# Reading a nanobody interface on a heavy-metal-associated domain

We start with a 126-residue nanobody that rests its three binding loops against a helix and a strand of its target, a heavy-metal-associated domain-containing protein from an Ignavibacteria bacterium.

Target sequence: MAEKILTIENMSCHHCVMAVQKELGKLPLNSFSVEIGSAKVNYDELKTTLEDIEKAVEEAGYKVRKD

Starting design: EVQLLESGGGLVQAGDSLRLSCAASGRTDSTLVMGWFRQAPGKEREFVAAIATFNGNTYYADSVKGRFTISRDNAKNTVYLQMNSLKPEDTAIYYCAASTWFRNRDYPRESDFQYWGQGTQVTVSS

Predicted starting complex, target first:
């Protein structure tokens, strides 16, 4: 089990939150929450990788800030 | 910072239908699950139905499956609970609830929800 907080660049509107929610909802995450500028995810590393999660955010139209 | 307002409760006869509404206001953009719980006198609050806002998936307690339908009006941030074939056992205070988290399991638990309405009484007489 892994937990991660993603900082999402250029995510400043309510429509942005919904777009990210929809894309994360397509993944088999254990749980997630999305706020302006961030997403919190809990996932099984056997089912989903951090790269898959980052690609889902990119599919919504936003970038994840690198640590 | 999400406010929930239930409406539609009342006194009905067994076999009747009733529709509950829950209007959400405030910072509703982060809300991922909305649903209904109920509490009968002397019992613990129990799950009734929920809908995931991002995909429209619905969840029902076994006791209401086939009789109750949850739906959502995306434009109004409002969920509805259509209750058909009501029984005296359905008598309870019905609470609307909302969560900013989605948890991937068979159905939501009471502890998953951060925001609660004040409740609306539904009474079903025989």
């Amino acid at each position: 089990m892994a937990e991660k907080i993603l900082t999402i660049e250029n995510m400043s509107c309510h429509h942005c939150v919904m777009a990210v929610q929809k894309e994360l909802g397509k993944l088999p995450l254990n749980s997630f929450s999305v706020e302006i500028g961030s997403a919190k995810v809990n996932y099984d590393e056997l089912k989903t990788t951090l790269e898959d999660i980052e690609k889902a955010v990119e599919e919504a139209g936003y970038k994840v800030r690198k640590d | 910072e999400v406010q929930l307002l239930e409406s539609g409760g009342g006194l009905v006869q067994a076999g009747d239908s009733l529709r509950l509404s829950c209007a959400a206001s405030g910072r509703t953009d982060s809300t991922l699950v909305m649903g209904w719980f109920r509490q009968a006198p002397g019992k613990e609050r129990e799950f009734v139905a929920a809908i995931a806002t991002f995909n429209g998936n619905t969840y029902y307690a076994d006791s209401v499956k086939g009789r109750f339908t949850i739906s959502r009006d995306n434009a109004k941030n409002t969920v509805y609970l259509q209750m058909n074939s009501l029984k005296p056992e359905d008598t309870a205070i019905y609470y609307c609830a909302a969560s900013t988290w989605f948890r991937n399991r068979d159905y939501p638990r009471e502890s998953d929800f951060q925001y609660w309405g004040q409740g609306t009484q539904v009474t079903v007489s025989s």

Nothing here is measured: every structure and outcome is a computed prediction. Numbering runs sequentially along each chain, without an antibody scheme.

In CDR1, D29 lies against target H14 and hydrogen-bonds through its backbone to target Q21, while S30 bonds to the backbone of target V34. Binder L32 and CDR2's F54 both meet target Q21 and F32. CDR3 residues T100 to N104 follow the target from S33 back to L29. Each step changes the best design so far, the incumbent.

## CDR1 and the target helix

Step 1. What would you expect if D29Y, S30Y and F102R were applied to the binder?

Prediction: Expect much weaker binding. Before the changes, S30 bonds to target V34 and F102 lies against target F32. The variant has no reliable placement, so we cannot trace new contacts or single out a cause. The starting design stays.

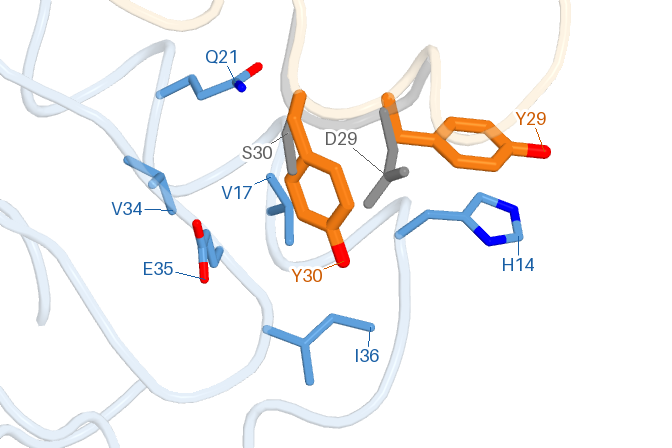
D29Y and S30Y near target H14, Q21 and V34, with old side chains gray, new ones orange and target residues blue. Only one of the repeated predictions is pictured each time, with dashes for its possible hydrogen bonds; the text goes by what most predictions agree on, which may be fewer bonds.

Step 2. Do D29I and F54L give the target a stronger partner?

Prediction: Yes, a stronger partner. The binder shifts, and I29 keeps none of the aspartate's contacts. L54 meets target Q21 and K22, giving up G25 and F32. Binder S30 and L32 let go, but R27 takes over the bond to target V34, and T31 settles against target V17 and M18. That hydrophobic packing may explain the gain. Both changes carry forward.

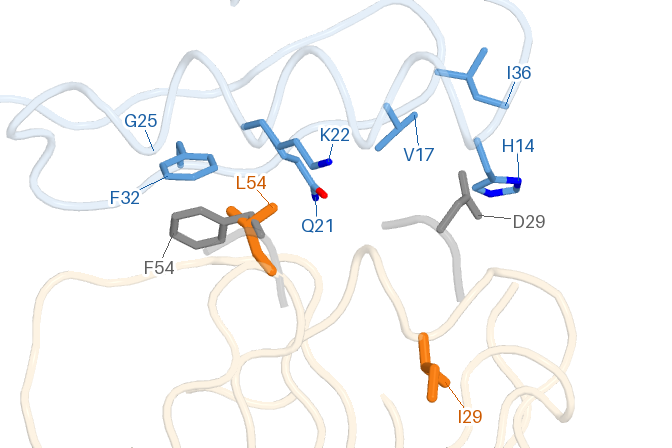
F54L and D29I with target H14, Q21, K22 and F32.

Step 3. What's the binding verdict on G26N with T31D?

Prediction: Unfavorable, with weaker binding. Position 26 loses its faint touch on target H14. D31 gains a hydrogen bond to that histidine but stops packing against target M18 and Q21, and the bonds from binder R27 and the T100 backbone disappear. A carboxylate may sit poorly on this partly hydrophobic patch. Neither change is kept.

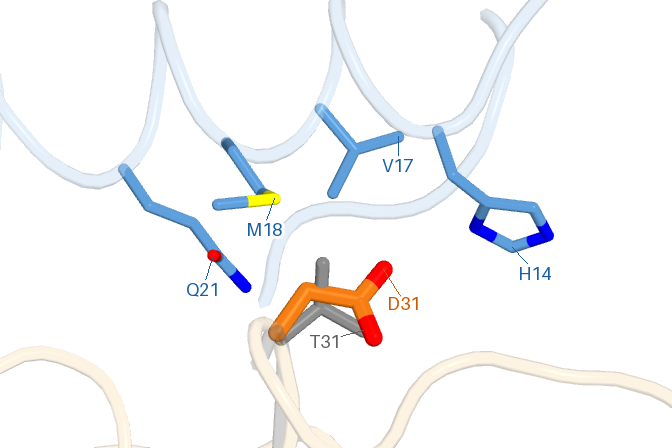
T31D beside target H14, V17, M18 and Q21.

Step 4. Compared with the incumbent, does the T31I, T100S, R103K version have improved binding?

Prediction: No, binding declines sharply. The binder moves, position 31 leaves the helix to I29, and R27 loses its bond. S100 keeps only the backbone bond to target S33, while K103 merely grazes target S31, where arginine packs. The new I29 contacts apparently cannot cover these losses, and the incumbent stands.

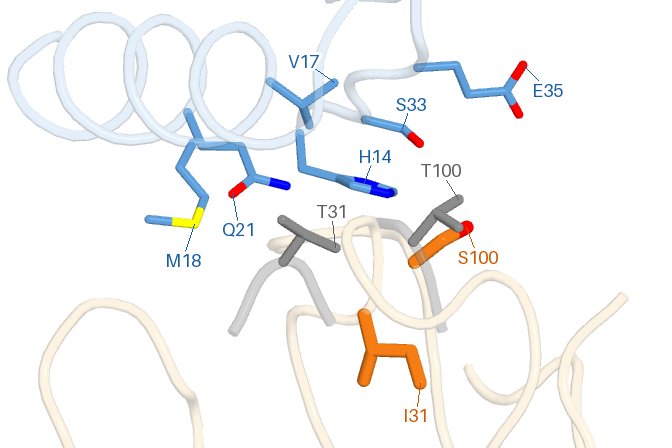
T100S and T31I with target V17, M18, Q21 and S33.

## CDR2 and its neighboring loops

Step 5. What would you expect from L32A together with L54F?

Prediction: Expect stronger binding, probably. The restored F54 reaches target F32 as well as Q21 and K22. A32 brushes target Q21, where leucine has no lasting contact. The binder shifts: T31 leaves target V17 and M18, I29 gains target V17 and I36, and S30 reclaims the V34 bond from R27. The small alanine may let the ring settle, though the two effects are not separated. Both changes are kept.

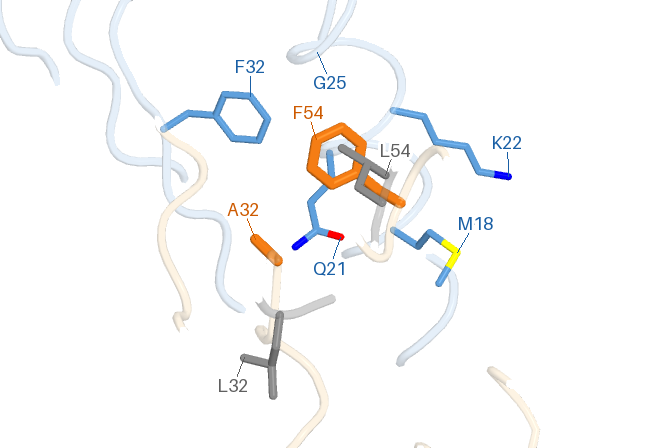
L54F and L32A near target Q21, K22 and F32.

Step 6. Can you tell whether F54Y and W101N make a stronger partner than the incumbent?

Prediction: No, a far weaker one. No dependable binding arrangement emerges. The incumbent's W101 covers target S31, F32, S33 and K40, a surface that small, polar asparagine is unlikely to span. The hydroxyl added at position 54 could also contribute. We discard both.

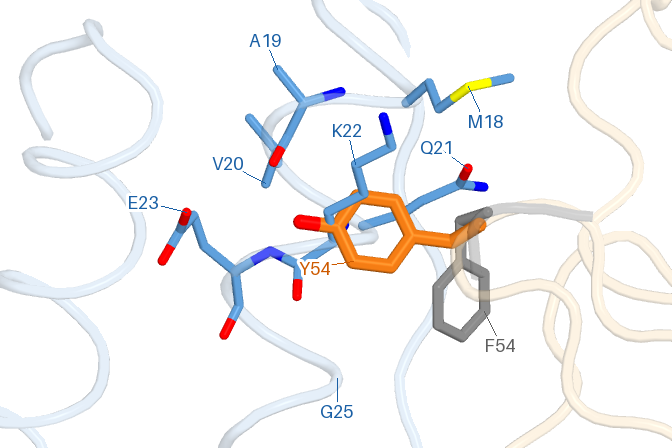
F54Y, overlaid on the earlier design's pose, near target Q21, K22 and G25.

Step 7. What's the verdict on I29V, T100H and R103G?

Prediction: Strongly unfavorable for binding. In the incumbent, I29 touches target H14, V17 and I36, T100 bonds to target S33, and R103 leans on target S31. The variant cannot be placed with confidence. Reduced packing and a glycine-loosened loop are possible reasons, and the incumbent remains.

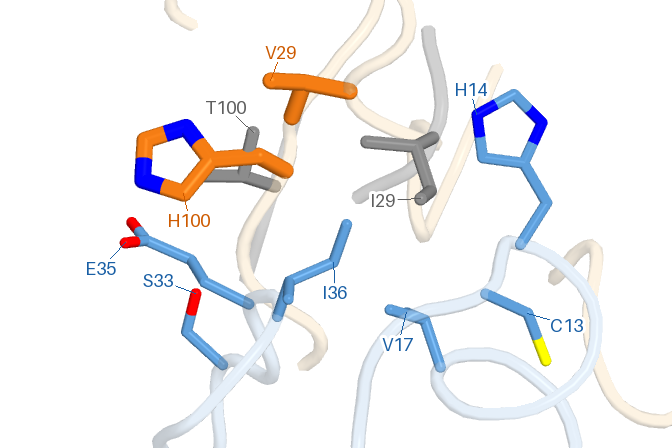
I29V and T100H, overlaid on the earlier design's pose, near target H14, V17, S33 and I36.

Step 8. Does binding improve with I29Y, R103T and D106E?

Prediction: Yes, binding improves. Y29 meets the same target H14, V17 and I36 as isoleucine, perhaps covering them more fully with its ring, and S30 adds a backbone bond to target Q21. T103 only skims target N30 and S31, while position 106 has no stable contact before or after. Tyrosine is a plausible contributor, but all three arrive together and all carry forward.

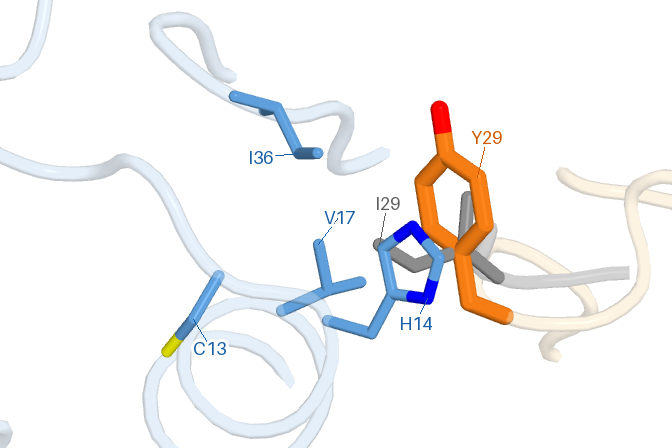
I29Y among target C13, H14, V17 and I36.

Step 9. What should we expect if the binder takes F54S, W101Y and F102R?

Prediction: Expect far weaker binding. All three original rings touch target F32, and with them replaced the binder finds no convincing position. Dismantling that aromatic cluster is the likely cost. None is kept.

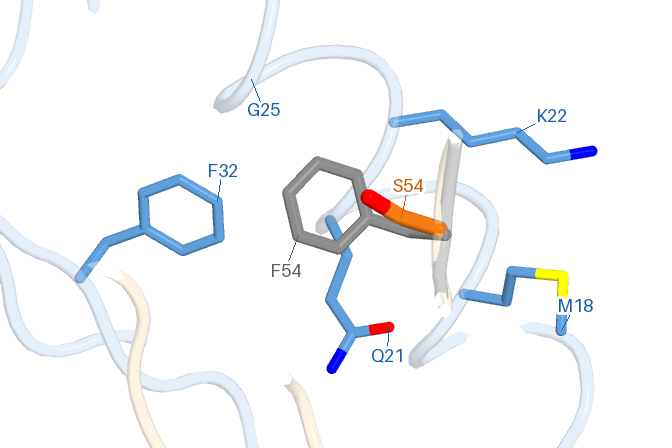
F54S, overlaid on the earlier design's pose, near target Q21, K22 and F32.

Step 10. Would S30V, F54S and F102M offer the target a stronger partner?

Prediction: No, a much weaker one. The placement is too uncertain to read new contacts. Chemically, valine lacks the hydroxyl that S30 offers target V34, and neither serine nor methionine supplies a ring to meet target F32. Any of these may matter, and the incumbent holds.

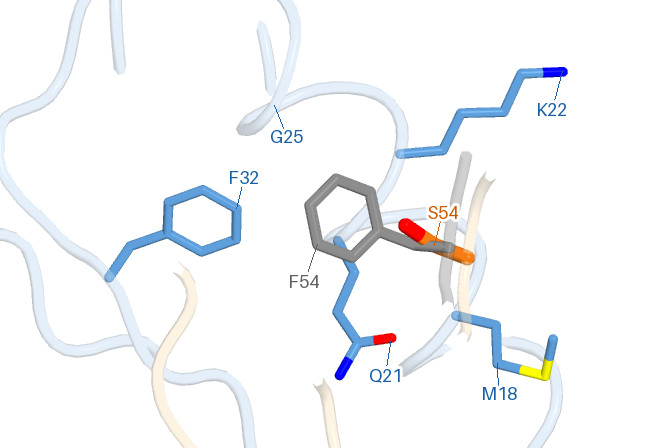
F54S with target M18, Q21, K22 and F32.

## CDR3 along the strand, CDR1 beside target H14

Step 11. How would you judge Y29F, T103S and N104S?

Prediction: Unfavorable, with much weaker binding. F29 loses target V17, and S30 loses its bond to target Q21. S104 retains the hydrogen bonds to target L29 and N30 but no longer packs against N30. Position 103 stays peripheral. These modest losses only partly explain so large a drop, and the changes are set aside.

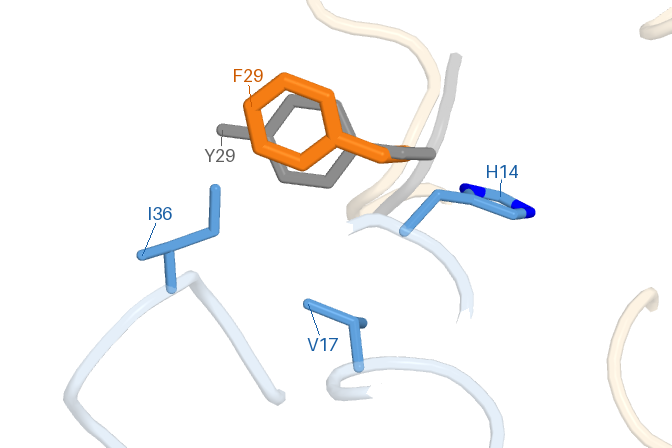
Y29F beside target H14, V17 and I36.

Step 12. Against the incumbent, does the F102H, N104T version bind better?

Prediction: No, binding declines steeply. H102 preserves the packing and backbone pairing with target F32. T104 keeps its hydrogen bonds but loses the packing against target N30, and S30 again releases target Q21. Backbone pairing alone seems insufficient, and the more polar histidine may suit target F32 less well. We keep neither.

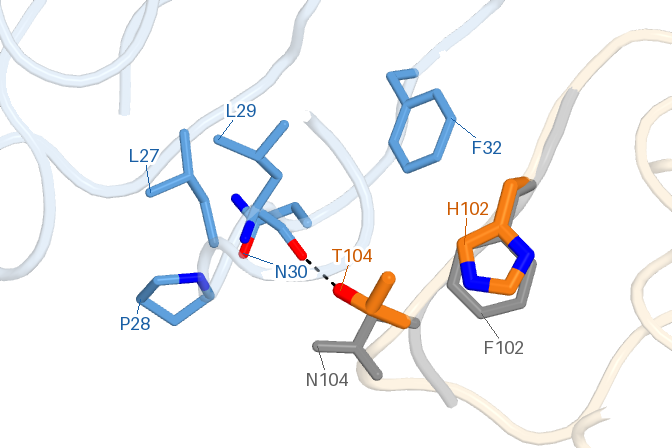
N104T and F102H with target L29, N30 and F32.

Step 13. What would you anticipate from Y29D, A32L and N104G?

Prediction: Expect much weaker binding. No trustworthy arrangement is found. The changes remove the ring lying on target H14, V17 and I36, return bulk near target Q21, and delete the side chain meeting target L29 and N30. The starting design docks with D29 and L32, which casts suspicion on glycine without isolating it. The incumbent stays.

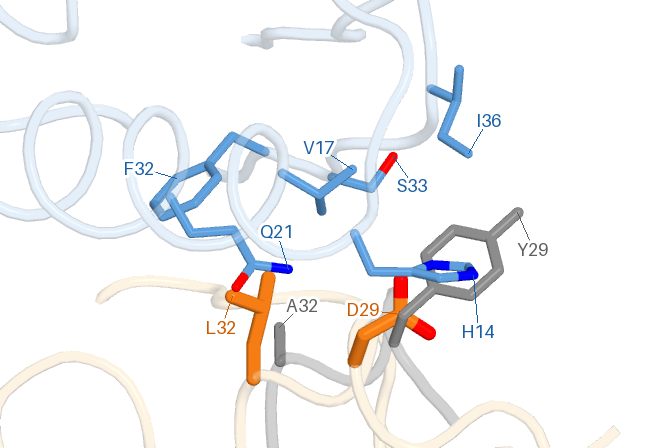
Y29D and A32L near target H14, V17, Q21 and I36.

Step 14. Do R27G, Y29N and F102Y produce a stronger partner?

Prediction: No, a weaker one. N29 hydrogen-bonds to target H14 but abandons target V17 and I36. Y102 keeps phenylalanine's contacts, and position 27 has no lasting contact either way. The new polar bond seems a poor trade for hydrophobic coverage. These changes are dropped.

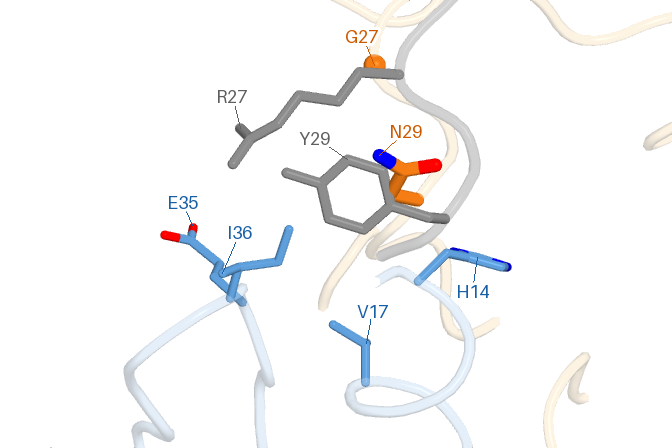
Y29N and R27G with target H14, V17, E35 and I36.

Step 15. What's your verdict on W101Q with N104M?

Prediction: Unfavorable, with far weaker binding. Of tryptophan's broad footprint, Q101 retains only target S31, and T100 loses its bond to target S33. M104 adds packing against target G25 and L29 but forfeits the hydrogen bond to the latter. The extra packing apparently cannot compensate, so both are discarded.

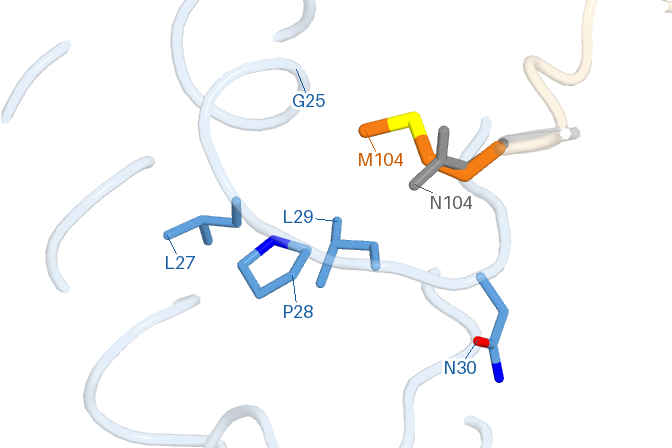
N104M near target G25, L29 and N30.

Step 16. Is binding improved in the T100H, F102Y, T103S version?

Prediction: No, binding declines. H100 still bonds through its backbone to target S33, Y102 still pairs with and rests on target F32, and S103 still grazes target N30 and S31. The contacts do not explain this loss, and the incumbent stands.

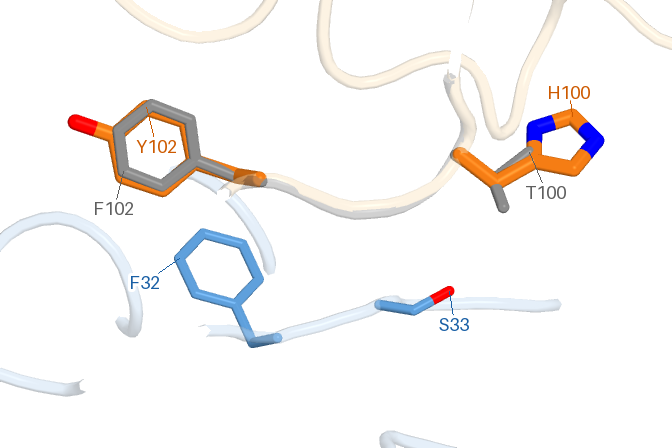
F102Y and T100H beside target F32 and S33.

## The whole interface

The best design comes from step 8 and is predicted to bind far better than the start. It carries D29Y, L32A, R103T and D106E, with position 54 back at phenylalanine.

Final design: EVQLLESGGGLVQAGDSLRLSCAASGRTYSTAVMGWFRQAPGKEREFVAAIATFNGNTYYADSVKGRFTISRDNAKNTVYLQMNSLKPEDTAIYYCAASTWFTNREYPRESDFQYWGQGTQVTVSS

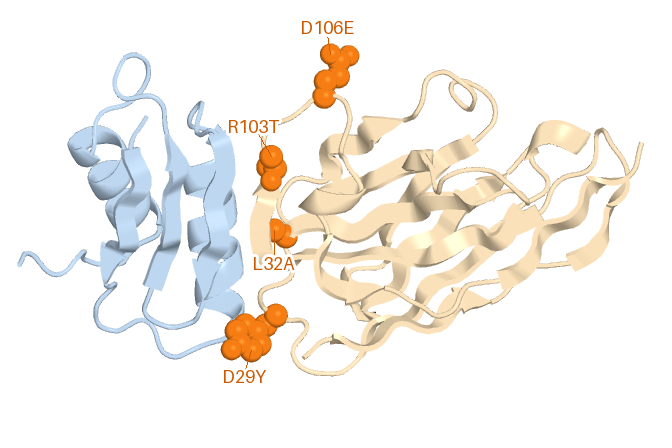
The final complex, with the target pale blue, the binder pale orange and side chains that differ from the start as orange spheres.

So what does this target want? Along its strand, the predictions favor backbone hydrogen bonds from binder T100, F102 and N104, supported by well-fitting side chains: broad W101, nonpolar aromatic F102, and an N104 amide that both bonds and packs. At the helix, they favor F54 bridging target Q21, K22 and F32, accompanied by small A32. They also favor Y29 covering target H14, V17 and I36, with the S30 hydroxyl reaching target V34. Binder positions 103 and 106 make little or no direct contact.

The predictions disfavor variants that shrink W101, replace F102 or N104, put serine at position 54, or trade Y29 for a short polar residue. Because every step combines changes, these preferences are inferences from combinations, even where the substitutions look conservative.